Engineer: The target is Recombinase NinB, a bacteriophage protein involved in DNA recombination, and the binder is a nanobody. The target chain, possibly one domain of the protein, is:
Target: MAEHLKVKDMIVLKWNLTKDNLANLTTKLRSLDWTKHWRVTVVESKANRSLEQNLRLWELYTSIGNHLGIEKDKIHDLMGYKFLRYQTEIAGMPVELVKSTTKLDTQAMSEYQHQVEIWAQTMGWEWDL
Starting nanobody: QVQLAESGGGLVQPGGSLRLSCSASGGISGFYYFGWYRQAPGKQRELVASILELFGPSTNYADSVKGRFTISRDNVEKRVYLEMNNLKPEDTAVYYCNAMDFEDAYWGQGTQVTVSS

Co-folded model of the target and the binder:
Amino acid sequence: MAEHLKVKDMIVLKWNLTKDNLANLTTKLRSLDWTKHWRVTVVESKANRSLEQNLRLWELYTSIGNHLGIEKDKIHDLMGYKFLRYQTEIAGMPVELVKSTTKLDTQAMSEYQHQVEIWAQTMGWEWDL
Amino acid sequence: QVQLAESGGGLVQPGGSLRLSCSASGGISGFYYFGWYRQAPGKQRELVASILELFGPSTNYADSVKGRFTISRDNVEKRVYLEMNNLKPEDTAVYYCNAMDFEDAYWGQGTQVTVSS
Repeated sequence: MAEHLKVKDMIVLKWNLTKDNLANLTTKLRSLDWTKHWRVTVVESKANRSLEQNLRLWELYTSIGNHLGIEKDKIHDLMGYKFLRYQTEIAGMPVELVKSTTKLDTQAMSEYQHQVEIWAQTMGWEWDL
Repeated sequence: QVQLAESGGGLVQPGGSLRLSCSASGGISGFYYFGWYRQAPGKQRELVASILELFGPSTNYADSVKGRFTISRDNVEKRVYLEMNNLKPEDTAVYYCNAMDFEDAYWGQGTQVTVSS
């Protein structure tokens, strides 16, 4: 499914092209403002969902941080502390650690991002656009 | 159970000053974040200022209030303040206190600030 990405000084169309959605892409391209010049870039998609999820995660942190007035790195620390804490033992002593987001598999990352979004919505946050 | 209460709003002339105060029914020691938000009629609620007490304490301000507003936290008086100086008509809004502990987030009922000549 297509994502319509908006960056600070431009609008970017991003499309995960398949044989089944080619006609939909064509329709979308026809709707552009043809008084402007457009560049289209096509690259082979490599199936690396962890990279895509990580980019999405940092977009999420940035968006929430803008809403709350907190820098994205501190949002990362706060969300990890809130949702990724776990108890373990080191040399027989109980300790609490925070799991690194880099250690989450695809399913765990999706669940984590969902938890963060739900929590942020209780704070009045929503995706911009 | 936790209840936040804002006070200090009112009517003031342009160029004037107000100090908003936010308190919590059980005190503020359990909160690591406070934010002041405002909502003018017909507009979306927006962040005005925030103070974070974790991961290196920090404050943040909306561009429209930088240099005029100051957020602060006083653990002795158990209050969070928004000091608003050089007020302008566009600062007219209901101002809300927001606080977070590790369990939940809380909002106050709001206090009206009106800047009018």
Where does the nanobody sit, and what holds it there?

Analyst: Numbering runs sequentially along each chain. The site is mostly helical: the target's Asn66, His67, Leu68, Lys74, Asp77, Leu78, Tyr81, Lys82, Trp119, Thr122 and Met123, with Gly69 and Ile70 in a loop. It mixes greasy and aromatic surface with a few charges. These poses and rankings all come from a structure prediction model; none is a laboratory result.

In the starting nanobody, CDR1 puts Tyr32 against Leu78 and Tyr33 against Leu68 and Ile70, with Tyr33's side chain also hydrogen-bonding to the backbone of Leu68. In CDR2, Leu52 and Phe55 cover Ile70, Lys74, Asp77 and Leu78, Ser50 hydrogen-bonds to the backbone of Leu68 and Gly69, and Gly56 and Ser58 hydrogen-bond to Lys74. In CDR3, Met100, Phe102 and Ala105 reach Trp119, Tyr81 and Met123. Framework residues Tyr37, Leu47 and Asn60 add contacts around His67, Leu68 and Gly69.

Engineer: That is the first template, then. Take a design with L52I + L54I + F55L + S58D, all in CDR2. What did the old residues do?

Analyst: Leu52 rests on the target's Ile70 and Lys74, Phe55 covers Lys74, Asp77 and Leu78, and Ser58 hydrogen-bonds to Lys74. Leu54 only grazes Leu78. The new design ranks far lower, so the template stays. The model finds no reliable placement for it, leaving no new contacts to read. Losing the aromatic ring at 55 may contribute, but four substitutions came together and the blame can't be divided.

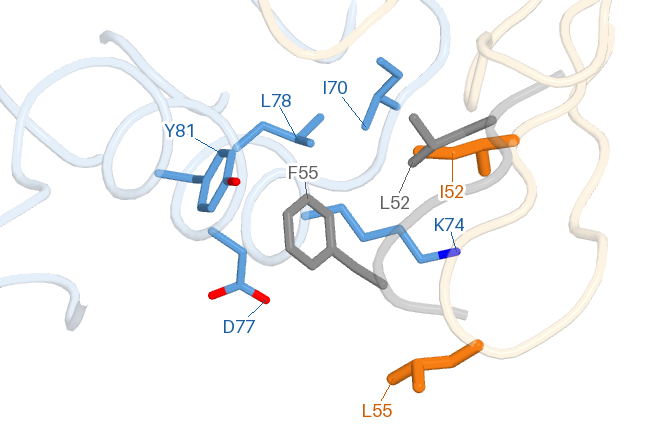
Close-up of L52I and F55L, with the old side chains in gray, the new ones in orange and the target's Ile70, Lys74, Asp77, Leu78 and Tyr81 in blue. Here and below, any dashes link polar atoms that lie close in one sampled model; only those that persist from model to model count as bonds in the text.

Engineer: Next is Y33F + S58N, one substitution in CDR1 and one in CDR2.

Analyst: Tyr33 lies on the target's Leu68 and Ile70 and hydrogen-bonds to the backbone of Leu68, while Ser58 hydrogen-bonds to Lys74. This pair is predicted to bind much worse, and the template is kept. Again the predicted pose is too uncertain to show what replaces those contacts. Phenylalanine keeps the ring but has no hydroxyl, so the hydrogen bond from residue 33 can't form; that is a likely part of the loss, though S58N may share in it.

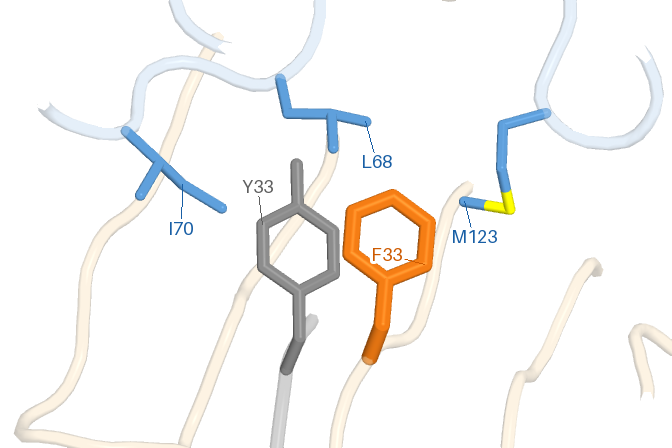
Close-up of Y33F, with the target's Leu68, Ile70 and Met123.

Engineer: Now CDR3: N98S + F102V.

Analyst: Asn98 has only a marginal contact with the target's Met123, and Phe102 sits against Tyr81. Predicted affinity is essentially unchanged, and the template carries on as it was. Ser98 keeps the same slight contact. Val102 gives up Tyr81, but its backbone now hydrogen-bonds to Lys82, which may offset the smaller side chain.

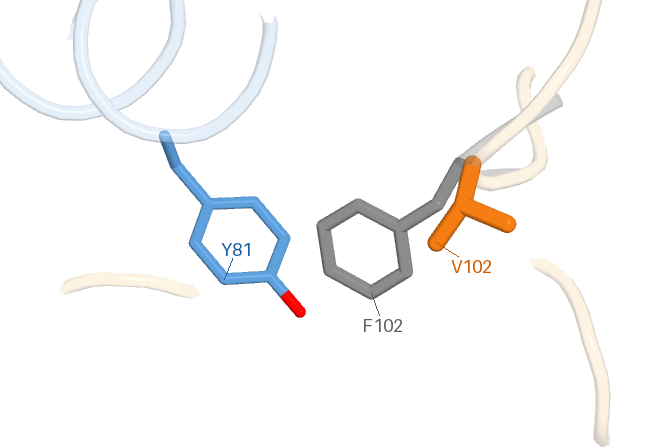
Close-up of F102V beside the target's Tyr81.

Engineer: Back in CDR1, what about Y32H + Y33Q?

Analyst: Tyr32 touches the target's Leu78. Tyr33 covers Leu68 and Ile70 and holds the Leu68 backbone through its side chain. The design comes out far behind in the prediction, so the template doesn't change, and no dependable pose emerges. Both replacements are more polar than tyrosine, which probably suits this greasy patch poorly, but the pair doesn't show which one matters more.

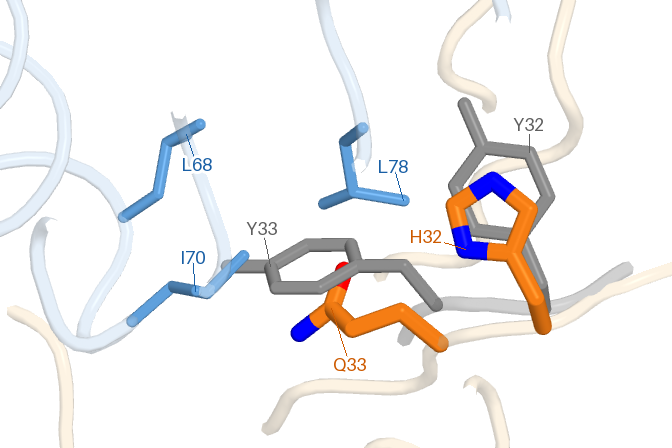
Close-up of Y32H and Y33Q, with the target's Leu68, Ile70 and Leu78.

Engineer: Then L52Y + P57R in CDR2.

Analyst: Leu52 lies on the target's Ile70 and Lys74; Pro57 just reaches Lys74. This design ranks lower, and the template holds. Tyr52 keeps both of Leu52's contacts, but Arg57 finds no steady partner. Nearby, Phe55 loses Leu78 and Gly56 loses its backbone hydrogen bond to Lys74. Placing a positive arginine near a positive lysine may be unfavorable, although L52Y could also contribute.

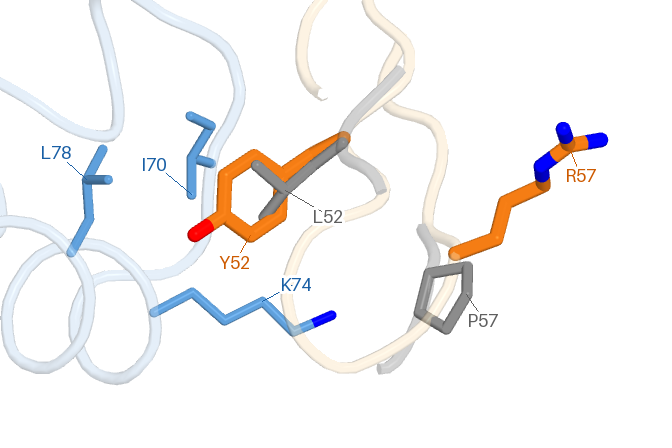
Close-up of L52Y and P57R, with the target's Ile70, Lys74 and Leu78.

Engineer: And L52F by itself?

Analyst: The starting point is the same leucine, resting on the target's Ile70 and Lys74. L52F is expected to enhance affinity, and it becomes the new template. Phe52 keeps both contacts and adds Leu78. The larger, nonpolar ring probably covers more of this greasy surface, and because the substitution stands alone, the predicted gain belongs to it.

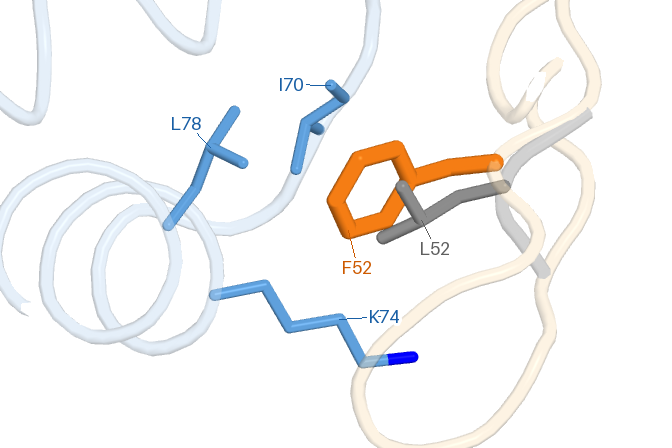
Close-up of L52F, with the target's Ile70, Lys74 and Leu78.

Engineer: With Phe52 in place, consider F34V + M100F + E103F + A105P.

Analyst: In this template Met100 touches the target's Leu68, Trp119 and Met123, and Ala105 touches Met123. Phe34 and Glu103 have no steady contact. The four together rank higher, and the design becomes the template.

Phe100 meets Leu78, Trp119 and Met123. Phe103 now covers Leu78, Tyr81, Lys82 and Trp119, with a backbone hydrogen bond to Trp119. Pro105 touches Thr122 and Met123, while Val34 stays out of contact. Tyr33 also gains Met123, though Tyr32 loses Leu78 and Phe102 loses Tyr81. The likeliest reason is the extra aromatic surface in CDR3, but the bundle doesn't separate the four contributions.

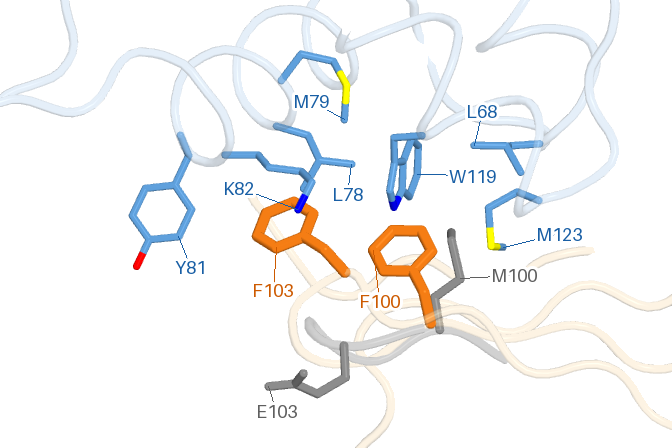
Close-up of M100F and E103F, with the target's Leu68, Leu78, Met79, Tyr81, Lys82, Trp119 and Met123.

Engineer: On that background, E53K + F102P.

Analyst: Neither Glu53 nor Phe102 has a steady contact with the target here. The pair comes out ahead in the prediction and is carried forward as the template. Lys53 and Pro102 make no steady contact either. Elsewhere, Ser50 regains its side-chain hydrogen bond to the backbone of Gly69, while Pro105 loses Met123. Those small shifts don't clearly explain the gain, so its cause stays open.

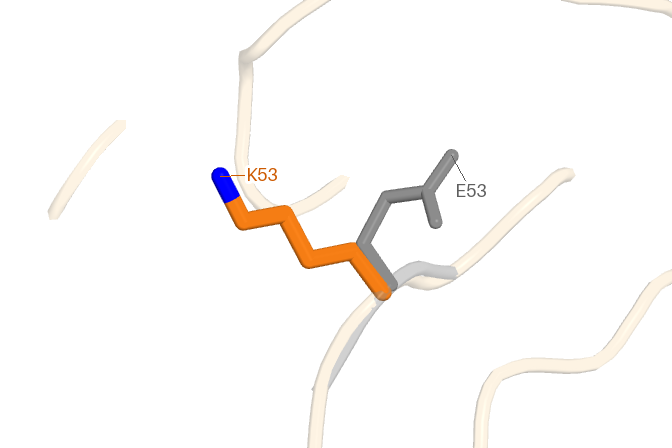
Close-up of E53K, where no target residue is close enough to be drawn.

Engineer: Now a single substitution in CDR1, Y33A.

Analyst: Tyr33 covers the target's Leu68, Ile70 and Met123 and hydrogen-bonds through its side chain to the Leu68 backbone. Y33A is expected to reduce affinity by a wide margin, so the template remains. No trustworthy pose is left to compare. Alanine has neither the ring nor the hydroxyl, which fits the size of the drop, and here nothing else changed.

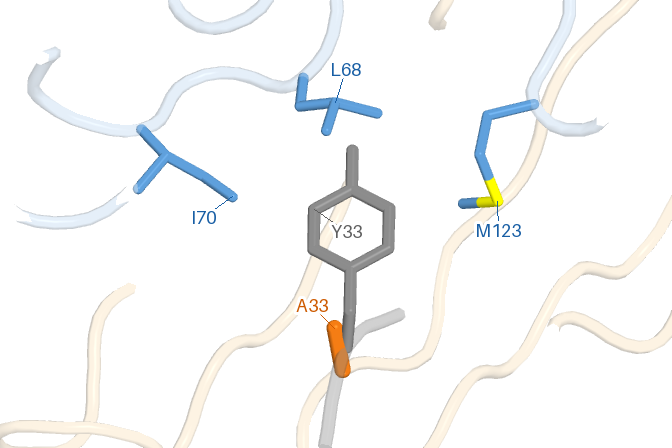
Close-up of Y33A, with the target's Leu68, Ile70 and Met123.

Engineer: What about F55D + A99I?

Analyst: Phe55 lies across the target's Lys74, Asp77 and Leu78, while Ala99 barely meets Met123. Predicted affinity falls, and the template is retained. Asp55 has no steady contact, and Ile99 does no more than Ala99 did. Gly56 and Ser58 lose their hydrogen bonds to Lys74, and Phe103 lets go of Trp119; Leu54 gains Lys74 and Pro105 regains Met123. A small, charged aspartate probably can't replace phenylalanine's nonpolar cover, though A99I was changed too.

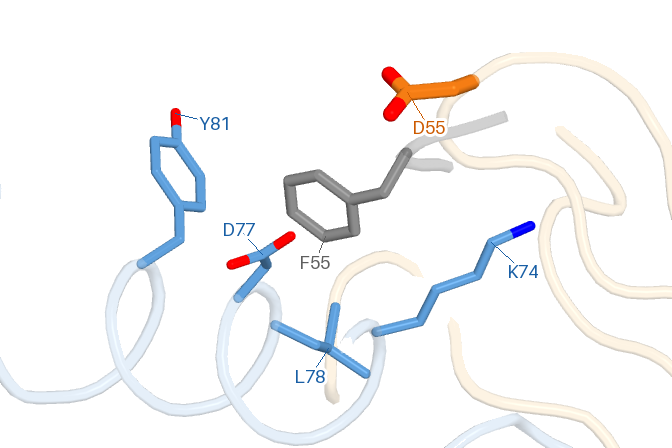
Close-up of F55D, with the target's Lys74, Asp77, Leu78 and Tyr81.

Engineer: A broader one: Y32I + F52L + P102L + F103A.

Analyst: Phe52 covers the target's Ile70, Lys74 and Leu78. Phe103 covers Leu78, Tyr81, Lys82 and Trp119 and has its backbone hydrogen bond to Trp119. Tyr32 only brushes Tyr81, and Pro102 has no steady contact. The design is predicted to bind far worse, leaving the template in place.

Leu52 loses Leu78, and Ala103 keeps only a backbone hydrogen bond, now to Lys82. Leu102 does gain Tyr81 and a backbone hydrogen bond to Lys82, while Ile32 merely skims Leu78. Alanine is probably too small to replace Phe103's broad cover, but the four effects can't be separated.

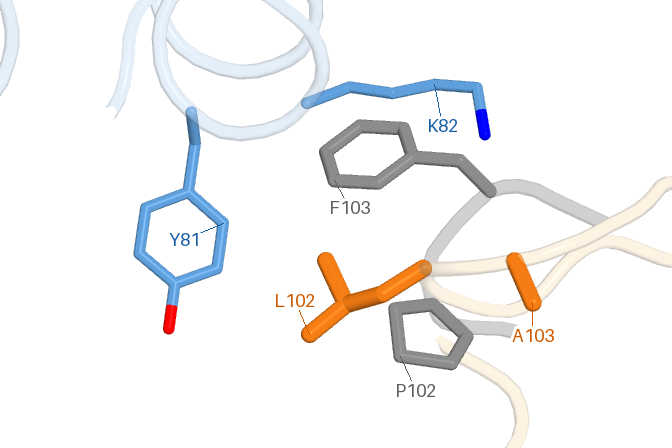
Close-up of P102L and F103A, with the old binder laid onto the new pose and the target's Tyr81 and Lys82 shown.

Engineer: Then S58L + P105A.

Analyst: Ser58 hydrogen-bonds to the target's Lys74, and Pro105 sits on Thr122. The pair ranks far lower, so the template is unchanged. Leu58 touches Lys74 without a hydrogen bond, and Ala105 reaches both Thr122 and Met123. Other losses include Gly56's backbone hydrogen bond to Lys74 and Phe103's contact with Leu78. Leucine can't hydrogen-bond through its side chain, a plausible part of the cost, but P105A isn't tested separately.

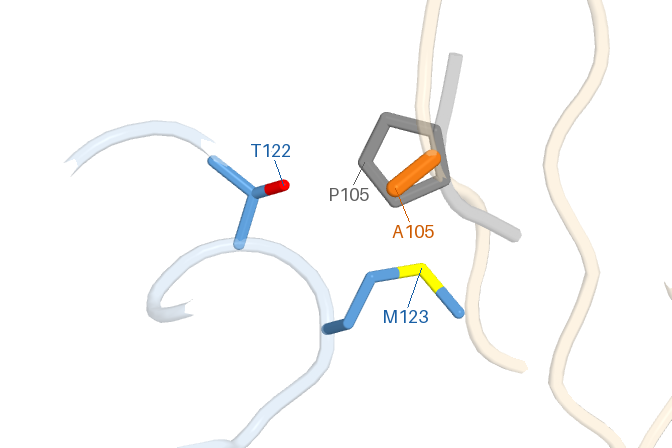
Close-up of P105A, with the target's Thr122 and Met123.

Engineer: And F100L alone, in CDR3?

Analyst: Phe100 meets the target's Leu78, Trp119 and Met123. The leucine version comes out behind in the prediction, and the template stands. Leu100 keeps Trp119 and Met123 but misses Leu78. Phe55 also loses Lys74, and Phe103 loses Trp119. With only this residue changed, the drop suggests that the larger aromatic side chain is worth having here.

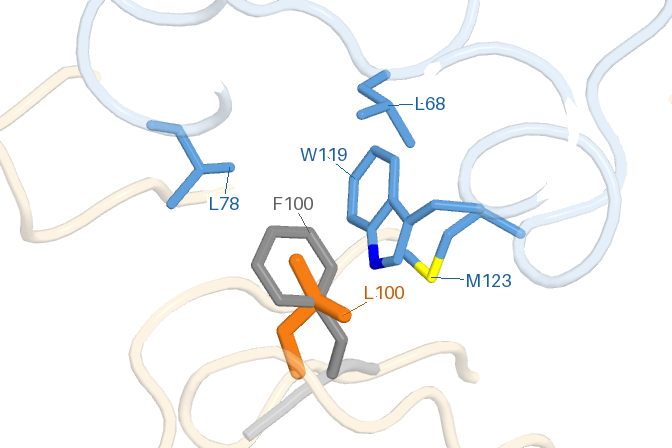
Close-up of F100L, with the target's Leu68, Leu78, Trp119 and Met123.

Engineer: How does Y32N + V34F + K53D + F100M do?

Analyst: Phe100 again holds the target's Leu78, Trp119 and Met123, and Tyr32 lightly touches Tyr81. Val34 and Lys53 have no steady contact. This design is expected to reduce affinity, and the template is kept. Met100 retains all three of Phe100's contacts, while Asn32, Phe34 and Asp53 make none that last. Phe103 loses Trp119. The contacts don't single out a cause, and none of the four can be blamed alone.

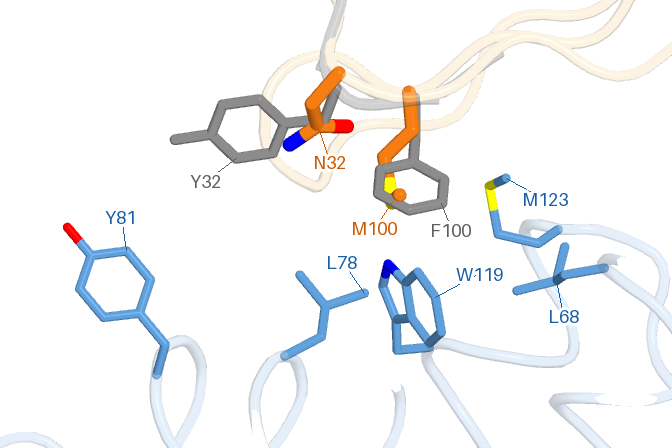
Close-up of Y32N and F100M, with the target's Leu68, Leu78, Tyr81, Trp119 and Met123.

Engineer: F103R, by itself?

Analyst: Phe103 covers the target's Leu78, Tyr81, Lys82 and Trp119, plus the backbone hydrogen bond to Trp119. The arginine design is predicted to bind worse, so the template doesn't move. Arg103 has no steady contact, and Ser50 loses its hydrogen bond to Gly69. A positive side chain is probably a poor match for greasy surface with Lys82 close by.

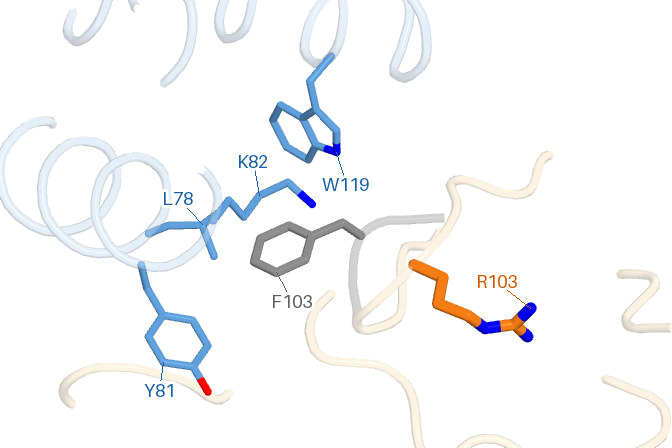
Close-up of F103R, with the target's Leu78, Tyr81, Lys82 and Trp119.

Engineer: Next, G56A + N98E + F100M + P105N.

Analyst: Gly56 makes a backbone hydrogen bond to the target's Lys74, Phe100 covers Leu78, Trp119 and Met123, Pro105 touches Thr122, and Asn98 barely meets Met123. Predicted affinity falls steeply, and the template survives. With no credible pose, the new contacts are unknown. Giving up the aromatic ring at 100 may hurt, but the bundle hides each residue's share.

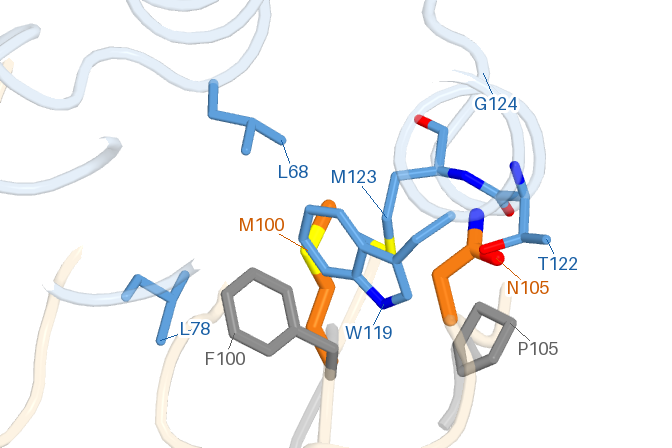
Close-up of F100M and P105N, with the variant laid onto the earlier design's pose and the target's Leu68, Leu78, Trp119, Thr122, Met123 and Gly124 shown.

Engineer: And Y33P?

Analyst: Tyr33 still covers the target's Leu68, Ile70 and Met123 and hydrogen-bonds to the Leu68 backbone. Y33P ranks far lower, and the template stays. The pose is again unreliable. Proline offers neither an aromatic ring nor a hydroxyl, so it probably can't do tyrosine's two jobs.

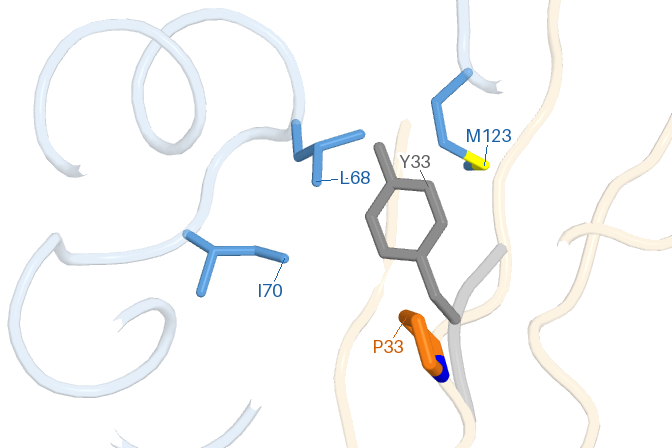
Close-up of Y33P, with the target's Leu68, Ile70 and Met123.

Engineer: Which design finishes as the best?

Analyst: The one carrying L52F, then F34V + M100F + E103F + A105P, then E53K + F102P. It ranks far above the starting nanobody, with a confidently predicted interface.
Final design: QVQLAESGGGLVQPGGSLRLSCSASGGISGFYYVGWYRQAPGKQRELVASIFKLFGPSTNYADSVKGRFTISRDNVEKRVYLEMNNLKPEDTAVYYCNAFDPFDPYWGQGTQVTVSS

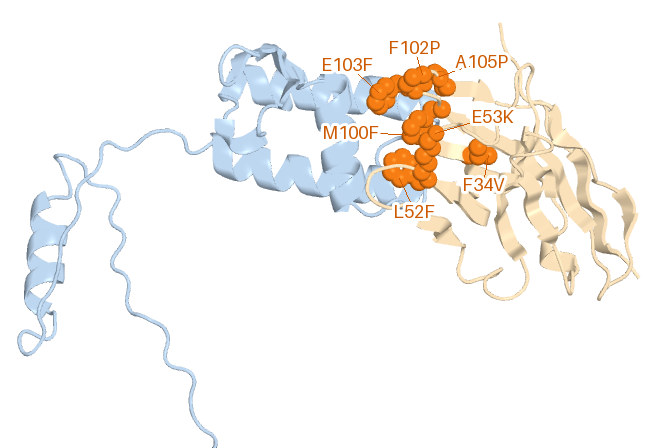
The whole final complex, with the target in pale blue, the binder in pale orange and the side chains that differ from the start as orange spheres.

Engineer: So what does this target want from a binder?

Analyst: The predictions favor aromatic side chains over its greasy surface, with hydrogen bonds at the edges. Binder position 33 is the clearest: keep tyrosine, which pairs a ring with a hydroxyl. Alanine and proline each cost heavily alone, and designs with phenylalanine or glutamine there also fell far.

At 52, phenylalanine beats leucine in a direct comparison, reaching the target's Ile70, Lys74 and Leu78. At 100, phenylalanine beats leucine; methionine appeared only in mixed designs, so its case is less certain. At 103, phenylalanine spans Leu78, Tyr81, Lys82 and Trp119, and arginine alone is a predicted step down. Phenylalanine at 55 also looks valuable, though its replacements always came with other changes.

Around Lys74, favor a small hydrogen-bonding serine at 58 and glycine at 56, with the doubt that both were tested only in combinations. Ser50 and the framework contacts from Tyr37, Leu47 and Asn60 were never varied, so keeping them is the cautious choice.

Position 102 seems tolerant, while the roles of 53 and 105 remain unresolved. What to avoid is shrinking the aromatic residues or putting charge where they lie, and above all giving up Tyr33.